The target is a DUF4376 domain-containing protein from Oceanospirillales, possibly represented here by a single domain. Its site is mostly helical, and the binder is an antibody Fv, numbered sequentially along each chain. All structures and binding effects described here are computed, and none is measured.

Target sequence: MPSLQPYDALAQQQADRGDINAARDRMEIAPIQVGGYLVDCDPKSEIRMVNALQVFDTIAPSGTLDWTMADNSVVALTREQLESIYNDMLPARAIRSAQLHARATEIKGRLPGVTMRDIEPENWA

Starting antibody, the first reference: VH: QVQLVQSGAEVKKPGSSVKVSCKSSGGSFSNYWISWVRQAPGQGLDWMGGIFPAVGLAAYAQKFQGRVTISADIFSNTAYMELNSLTSEDTAVYFCARGLGIYSLSTMLVWGQGTTVTVSS VL: QSALTQPPAVSGTPGQRVTISCSGSDSKPIILGVNWYQQFPGTAPKLLIYSNSKRPSVVPDRFSGSKSGTSASLAISGLQSEDEAEYYCAAREISSLDVVFGGGTQLTVL

A model of the two together, with the target as the first chain:
Amino acid sequence: MPSLQPYDALAQQQADRGDINAARDRMEIAPIQVGGYLVDCDPKSEIRMVNALQVFDTIAPSGTLDWTMADNSVVALTREQLESIYNDMLPARAIRSAQLHARATEIKGRLPGVTMRDIEPENWA
Amino acid sequence: QVQLVQSGAEVKKPGSSVKVSCKSSGGSFSNYWISWVRQAPGQGLDWMGGIFPAVGLAAYAQKFQGRVTISADIFSNTAYMELNSLTSEDTAVYFCARGLGIYSLSTMLVWGQGTTVTVSS
Amino acid sequence: QSALTQPPAVSGTPGQRVTISCSGSDSKPIILGVNWYQQFPGTAPKLLIYSNSKRPSVVPDRFSGSKSGTSASLAISGLQSEDEAEYYCAAREISSLDVVFGGGTQLTVL
Repeated sequence: MPSLQPYDALAQQQADRGDINAARDRMEIAPIQVGGYLVDCDPKSEIRMVNALQVFDTIAPSGTLDWTMADNSVVALTREQLESIYNDMLPARAIRSAQLHARATEIKGRLPGVTMRDIEPENWA
Repeated sequence: QVQLVQSGAEVKKPGSSVKVSCKSSGGSFSNYWISWVRQAPGQGLDWMGGIFPAVGLAAYAQKFQGRVTISADIFSNTAYMELNSLTSEDTAVYFCARGLGIYSLSTMLVWGQGTTVTVSS
Repeated sequence: QSALTQPPAVSGTPGQRVTISCSGSDSKPIILGVNWYQQFPGTAPKLLIYSNSKRPSVVPDRFSGSKSGTSASLAISGLQSEDEAEYYCAAREISSLDVVFGGGTQLTVL
């Protein structure tokens, strides 16, 4: 086995505007850290939160609802805790989306000199 | 400890615009929502919009969409609200407020002293 | 006009417990946490209650908040003459960043 640094195929592959947009769109709906939890915030997860809040007393008569977090941990949430998570998630996701759109515009300004490595999530911050 | 200090009272003619400033002192500004709330004489509180200064993300109440511009200058720790096409119905006290925590839009902990805007012909 | 409904006025005598309600409409019920503000004439509002029932440390514990179903309530026990003020509830809309206030409730201490 060679001990040399591995060939970075992503650094050799040019990205276009579509690749940049797709990377941005994936990061816009990635899990988000709010209230000490890493929560799923994609459109389906958002709908599940809203629905759960609307019928909480019916589906959680004991006072807590088991919620699966993005790291697959299960947390027993009170209505107030779920309210707080959703209440913070939407503004936090909006802030992140604004940052990602601004960053995507900067990256597009470097075209055609952008590689697929440049648009990996670790390089967007 | 944190204080919000607003610009002084204004008298405006119908059809003109007004720009109110809100300067933060004694604490962090850029990573908090700054809201604008107005109150016409004898009336209730009316949320106009807000801004998250670090990214320049503004949100506007539907009622004010198209007439209000909310902005911020992170270097001076100052938020601005500009309302154009003024009518006498815009006569009110205009408040700025900072959220309790960095994501708290509706939980307005720190309030400015208010800026009276009078619109008369 | 307001998306959140409050009674326009309530009254009580010193020492009594009074409550102020806040409700959404059937089409826009209150789902997220409710905040309460106290406002004296000529001054800015003051945060009294947040997240339905939480109190900033400077607010006396005779002020309490609760939420049941689609309705929220502010309770003031041991009513004092200095509690005479306007009280507003507020909440954020469920699917937007918009903040809505109730129409306000004038509390008179007799």

The heavy chain initially packs against target residues between Asp88 and Gln99, especially Ile95. The light chain covers Val50, Leu53, Gln54, Tyr86, Leu90 and Pro91. It also makes polar contacts: light Arg92 with target Asn87, and light Asn52 and Lys67 with target Glu83.

The first mutant, light I31L+L32F+S96R, is predicted to weaken binding greatly. In the reference, light Ile31 packs against target Leu53 and Gln54, Leu32 rests on target Tyr86, and Ser96 grazes target Leu90. The mutant cannot be placed reliably on the target, so altered hydrophobic shape and the new charge remain equally possible causes.

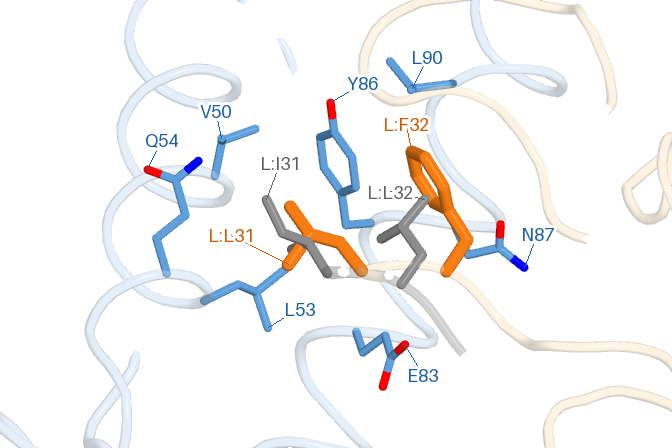
Light I31L and L32F near target Leu53, Gln54 and Tyr86, with old side chains gray, new ones orange and target residues blue. Only one of the repeated predictions is pictured each time, with dashes for its possible hydrogen bonds; the text counts only contacts that most of the models share.

Light R92I+S96R is predicted to be strongly deleterious. Light Arg92 hydrogen-bonds to the side chain and backbone of target Asn87, which an isoleucine side chain cannot do. No dependable complex emerges, and the arginine introduced near target Leu90 may share responsibility.

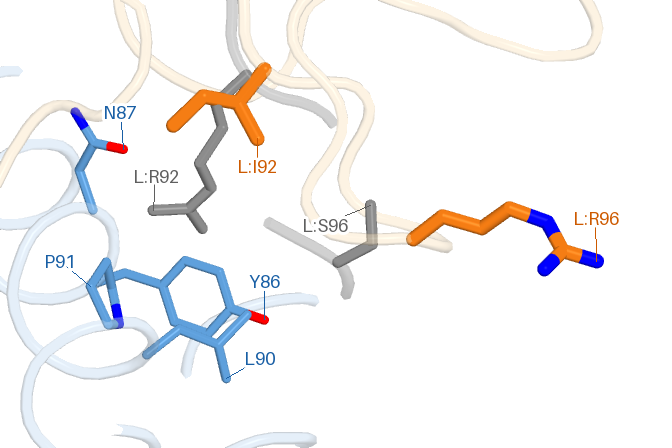
Light R92I+S96R, laid onto the reference pose, with target Tyr86, Asn87, Leu90 and Pro91.

With heavy L57S and light S95L, the modelled interaction gets much weaker. Heavy Leu57 covers target Ala94 and Ile95, whereas light Ser95 only brushes target Tyr86 and Leu90. A small, polar serine at heavy 57 would plausibly leave its patch exposed, but the binding mode is uncertain and neither substitution is tested alone.

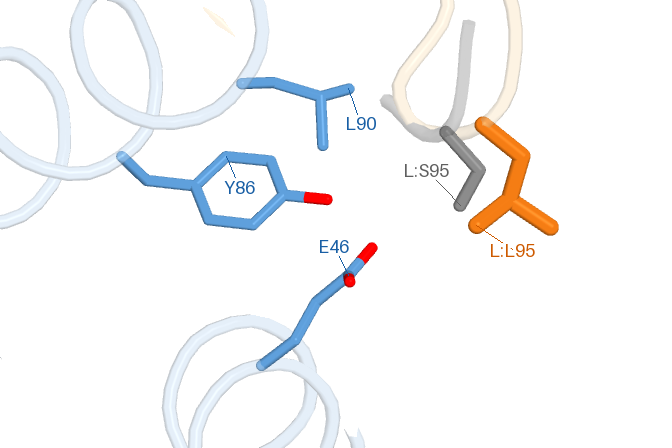
Light S95L, laid onto the reference pose, with target Glu46, Tyr86 and Leu90.

Light L97R is predicted to weaken binding severely. The leucine lies against target Leu90 and Pro91, and its replacement leaves no convincing arrangement of the complex. These nonpolar neighbours offer nothing to offset a charge, so burying arginine here is probably costly.

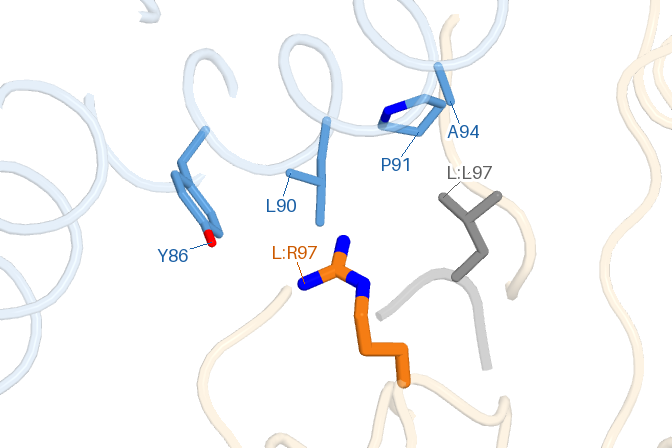
Light L97R, laid onto the reference pose, with target Leu90, Pro91 and Ala94.

Heavy F52Y+A54E is predicted to strengthen binding, and becomes the reference. Tyr52 keeps the aromatic packing of Phe52 on target Ile95, while Glu54 just reaches target Gln99, where alanine makes no lasting contact. The added polar groups may suit the edge of this hydrophobic patch, although such small contact changes do not show which substitution helps.

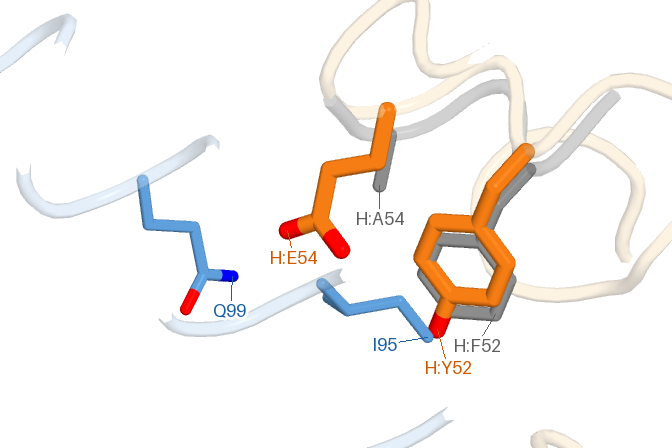
Heavy F52Y+A54E beside target Ile95 and Gln99.

Heavy Y52K+Y103V makes the modelled interaction far weaker. Both tyrosines pack on target Ile95 in the reference, and Tyr103 also covers target Asp88 and Ala92. Exchanging their rings for a charged chain and a short branched one probably removes much of this cover, though the mutant's position is too uncertain to tell.

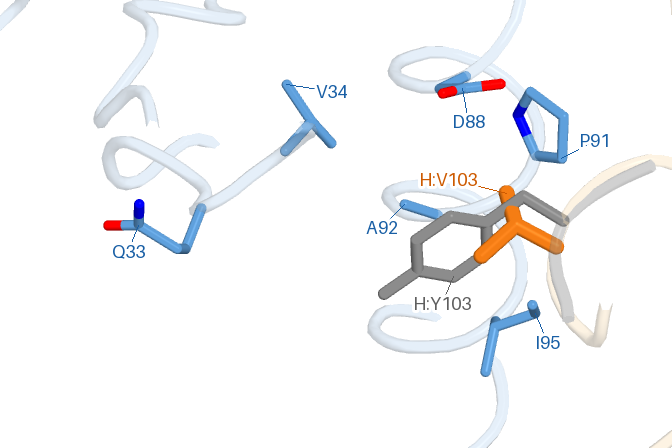
Heavy Y103V with target Asp88, Pro91, Ala92 and Ile95.

Heavy Y32R is predicted to be beneficial and is carried forward. Neither tyrosine nor arginine touches the target consistently, but heavy Leu105 now packs on target Pro91. The effect may be indirect, through loop positioning or attraction to an acidic target; the contacts do not settle this.

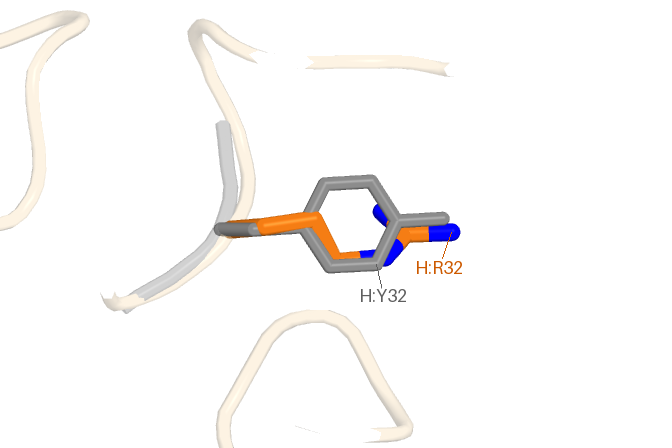
Heavy Y32R, with no target residue close enough to be drawn.

Heavy V55I+Y103L is predicted to weaken binding. Ile55 meets the same target residues as valine: Ile95, Ala98 and Gln99. Leu103 retains target Asp88, Pro91 and Ala92 but no longer reaches Ile95, and heavy Leu105 leaves target Pro91. Hydrogen bonding to target Tyr86 also shifts from light Ile94 to Ser95. The shorter reach of leucine is a plausible cause, though not an isolated one.

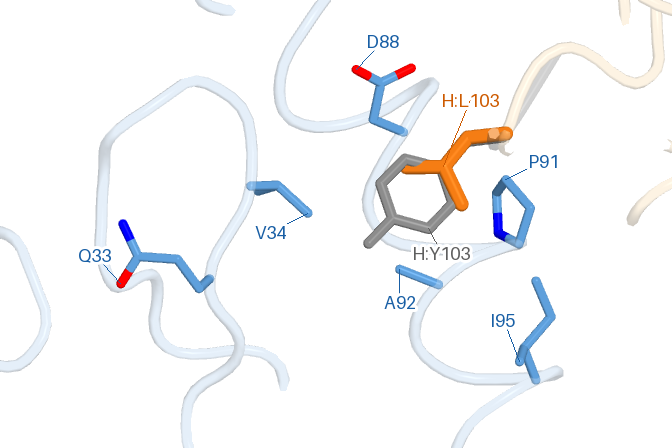
Heavy Y103L with target Asp88, Pro91, Ala92 and Ile95.

Combining heavy Y103T with light R92W is predicted to be highly deleterious. Threonine is probably too short to span the tyrosine's contacts from target Asp88 to Ile95, and rigid tryptophan is unlikely to reproduce arginine's hydrogen bonds to target Asn87. Without a trustworthy complex, their contributions cannot be separated.

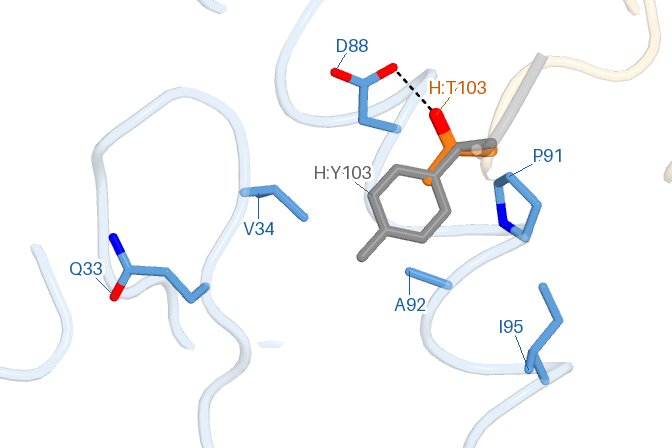
Heavy Y103T with target Asp88, Pro91, Ala92 and Ile95.

For heavy V55I with light N52K, the modelled interaction again gets much weaker. Light Asn52 hydrogen-bonds to target Glu83, which already forms a salt bridge with light Lys67, so another lysine might crowd the site despite its complementary charge. The mutant has no well-defined placement, and the larger heavy Ile55, at a position facing target Ile95, may also contribute.

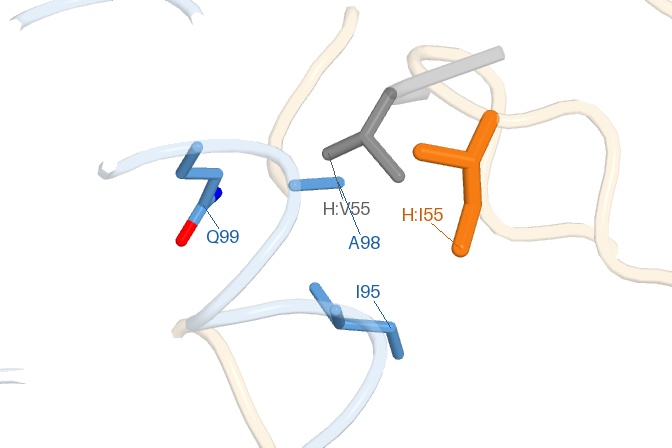
Heavy V55I near target Ile95, Ala98 and Gln99.

Light K28N+S95Y+D98T is predicted to strengthen binding, giving a new reference. Where light Ser95 only skims the surface, tyrosine packs against target Glu46 and Val50. Light positions 28 and 98 make no persistent contact before or after, so the ring is the likeliest contributor, although it is not tested alone. The gain comes despite heavy Trp33 leaving target Ile95, heavy Leu105 leaving target Pro91, and light Arg92 losing its bond to the side chain of target Asn87.

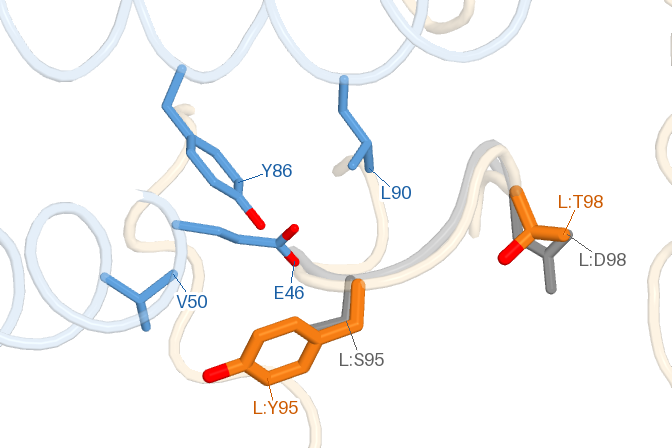
Light S95Y and D98T with target Glu46, Val50, Tyr86 and Leu90.

Heavy Y103D is predicted to be deleterious. Tyrosine packs across target Asp88, Pro91, Ala92 and Ile95, whereas aspartate makes only glancing contact with Asp88 and Pro91. Lost packing probably explains this, perhaps compounded by repulsion from target Asp88.

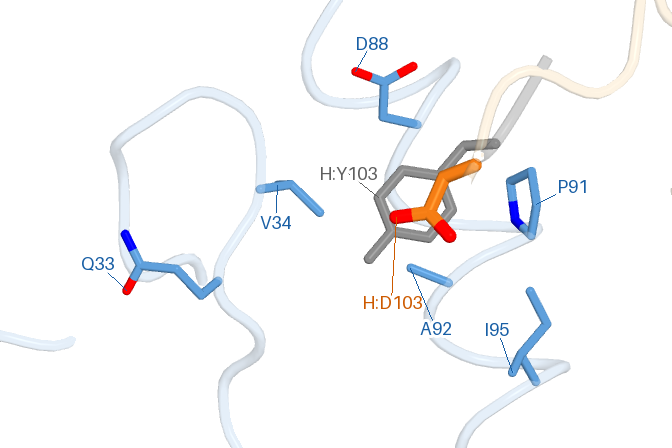
Heavy Y103D with target Asp88, Pro91, Ala92 and Ile95.

Light Y95F is predicted to be essentially neutral, and the reference keeps tyrosine. Phenylalanine preserves the packing on target Glu46 and Val50, adds Ile47, and takes over from light Ile94 in making a backbone hydrogen bond to target Tyr86. The hydroxyl therefore appears dispensable.

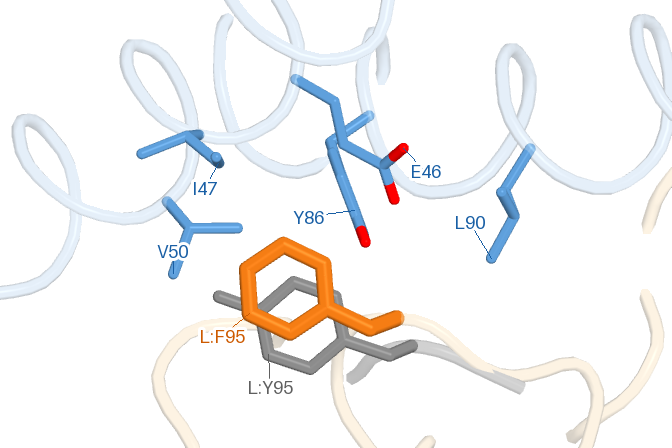
Light Y95F with target Glu46, Ile47, Val50 and Tyr86.

Heavy Y52L is predicted to weaken binding sharply. Leucine still packs on target Ile95, but heavy Val55 loses target Ala98, while heavy Ile102 gains Ile95 and light Pro29 gains Gln54. These shifts hardly explain so large an effect; a flat ring may fit the surface or support the loop better than leucine.

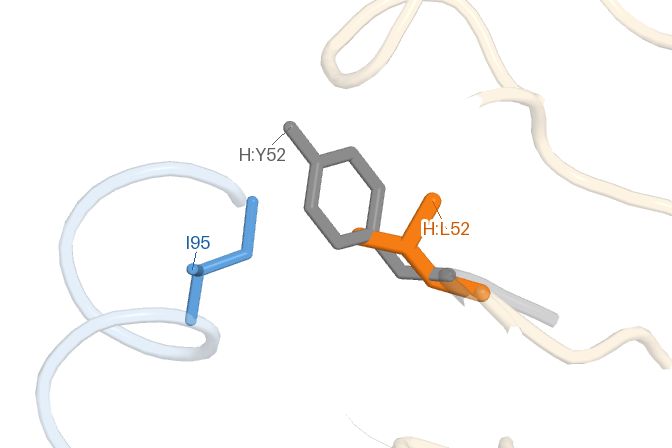
Heavy Y52L beside target Ile95.

Heavy Y52F with light I94F+L97F makes the modelled interaction far weaker. Heavy Phe52 stays on target Ile95. Light Phe94 packs on target Val50 and Tyr86 but lacks the backbone hydrogen bond that Ile94 makes to Tyr86. Light Phe97 adds target Ala94 to Leu90 and Pro91, and light Arg92 regains contact with the side chain of target Asn87. Since the starting antibody accommodates heavy Phe52, the bulkier light-chain rings are the likelier cause, despite their added contacts.

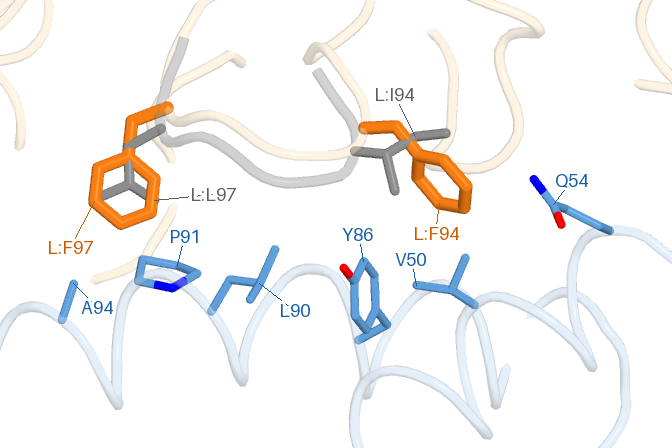
Light I94F+L97F with target Val50, Tyr86, Leu90, Pro91 and Ala94.

The best design overall carries heavy Y32R+F52Y+A54E and light K28N+S95Y+D98T. It has a confidently modelled interface and is predicted to bind far more strongly than the starting antibody.

Final antibody: VH: QVQLVQSGAEVKKPGSSVKVSCKSSGGSFSNRWISWVRQAPGQGLDWMGGIYPEVGLAAYAQKFQGRVTISADIFSNTAYMELNSLTSEDTAVYFCARGLGIYSLSTMLVWGQGTTVTVSS VL: QSALTQPPAVSGTPGQRVTISCSGSDSNPIILGVNWYQQFPGTAPKLLIYSNSKRPSVVPDRFSGSKSGTSASLAISGLQSEDEAEYYCAAREIYSLTVVFGGGTQLTVL

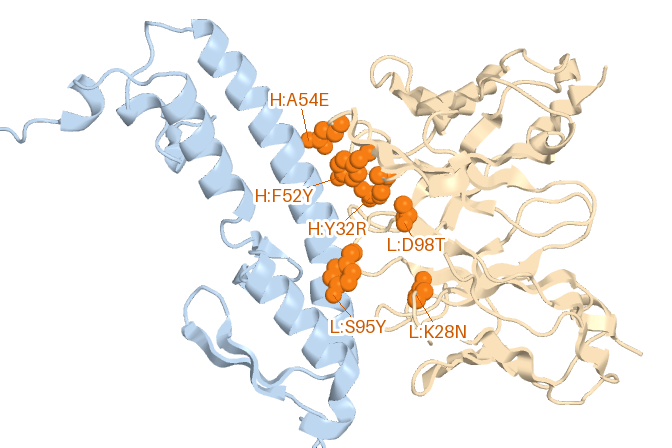
The final complex, with the target pale blue, the antibody pale orange and side chains that differ from the start shown as orange spheres.

The predictions favor a closely fitted, largely hydrophobic interface. Around target Pro91 and Ile95, they favor aromatic rings at heavy 52 and 103, alongside heavy Trp33, Val55 and Leu57. On the light chain, they favor tyrosine or phenylalanine at 95 against target Glu46 and Val50, with the aliphatic Ile31, Leu32, Ile94 and Leu97 retained. Light Arg92 supplies a hydrogen bond to target Asn87, and light Asn52 and Lys67 pair with target Glu83. Away from direct contact, arginine is preferred to tyrosine at heavy 32.

The clearest substitutions to avoid, each tested alone, are arginine at light 97, aspartate at heavy 103 and leucine at heavy 52. Replacing light Arg92 or Asn52, shrinking heavy Leu57, and placing rings at light 94 and 97 are also disfavored, though only on the evidence of combined mutants.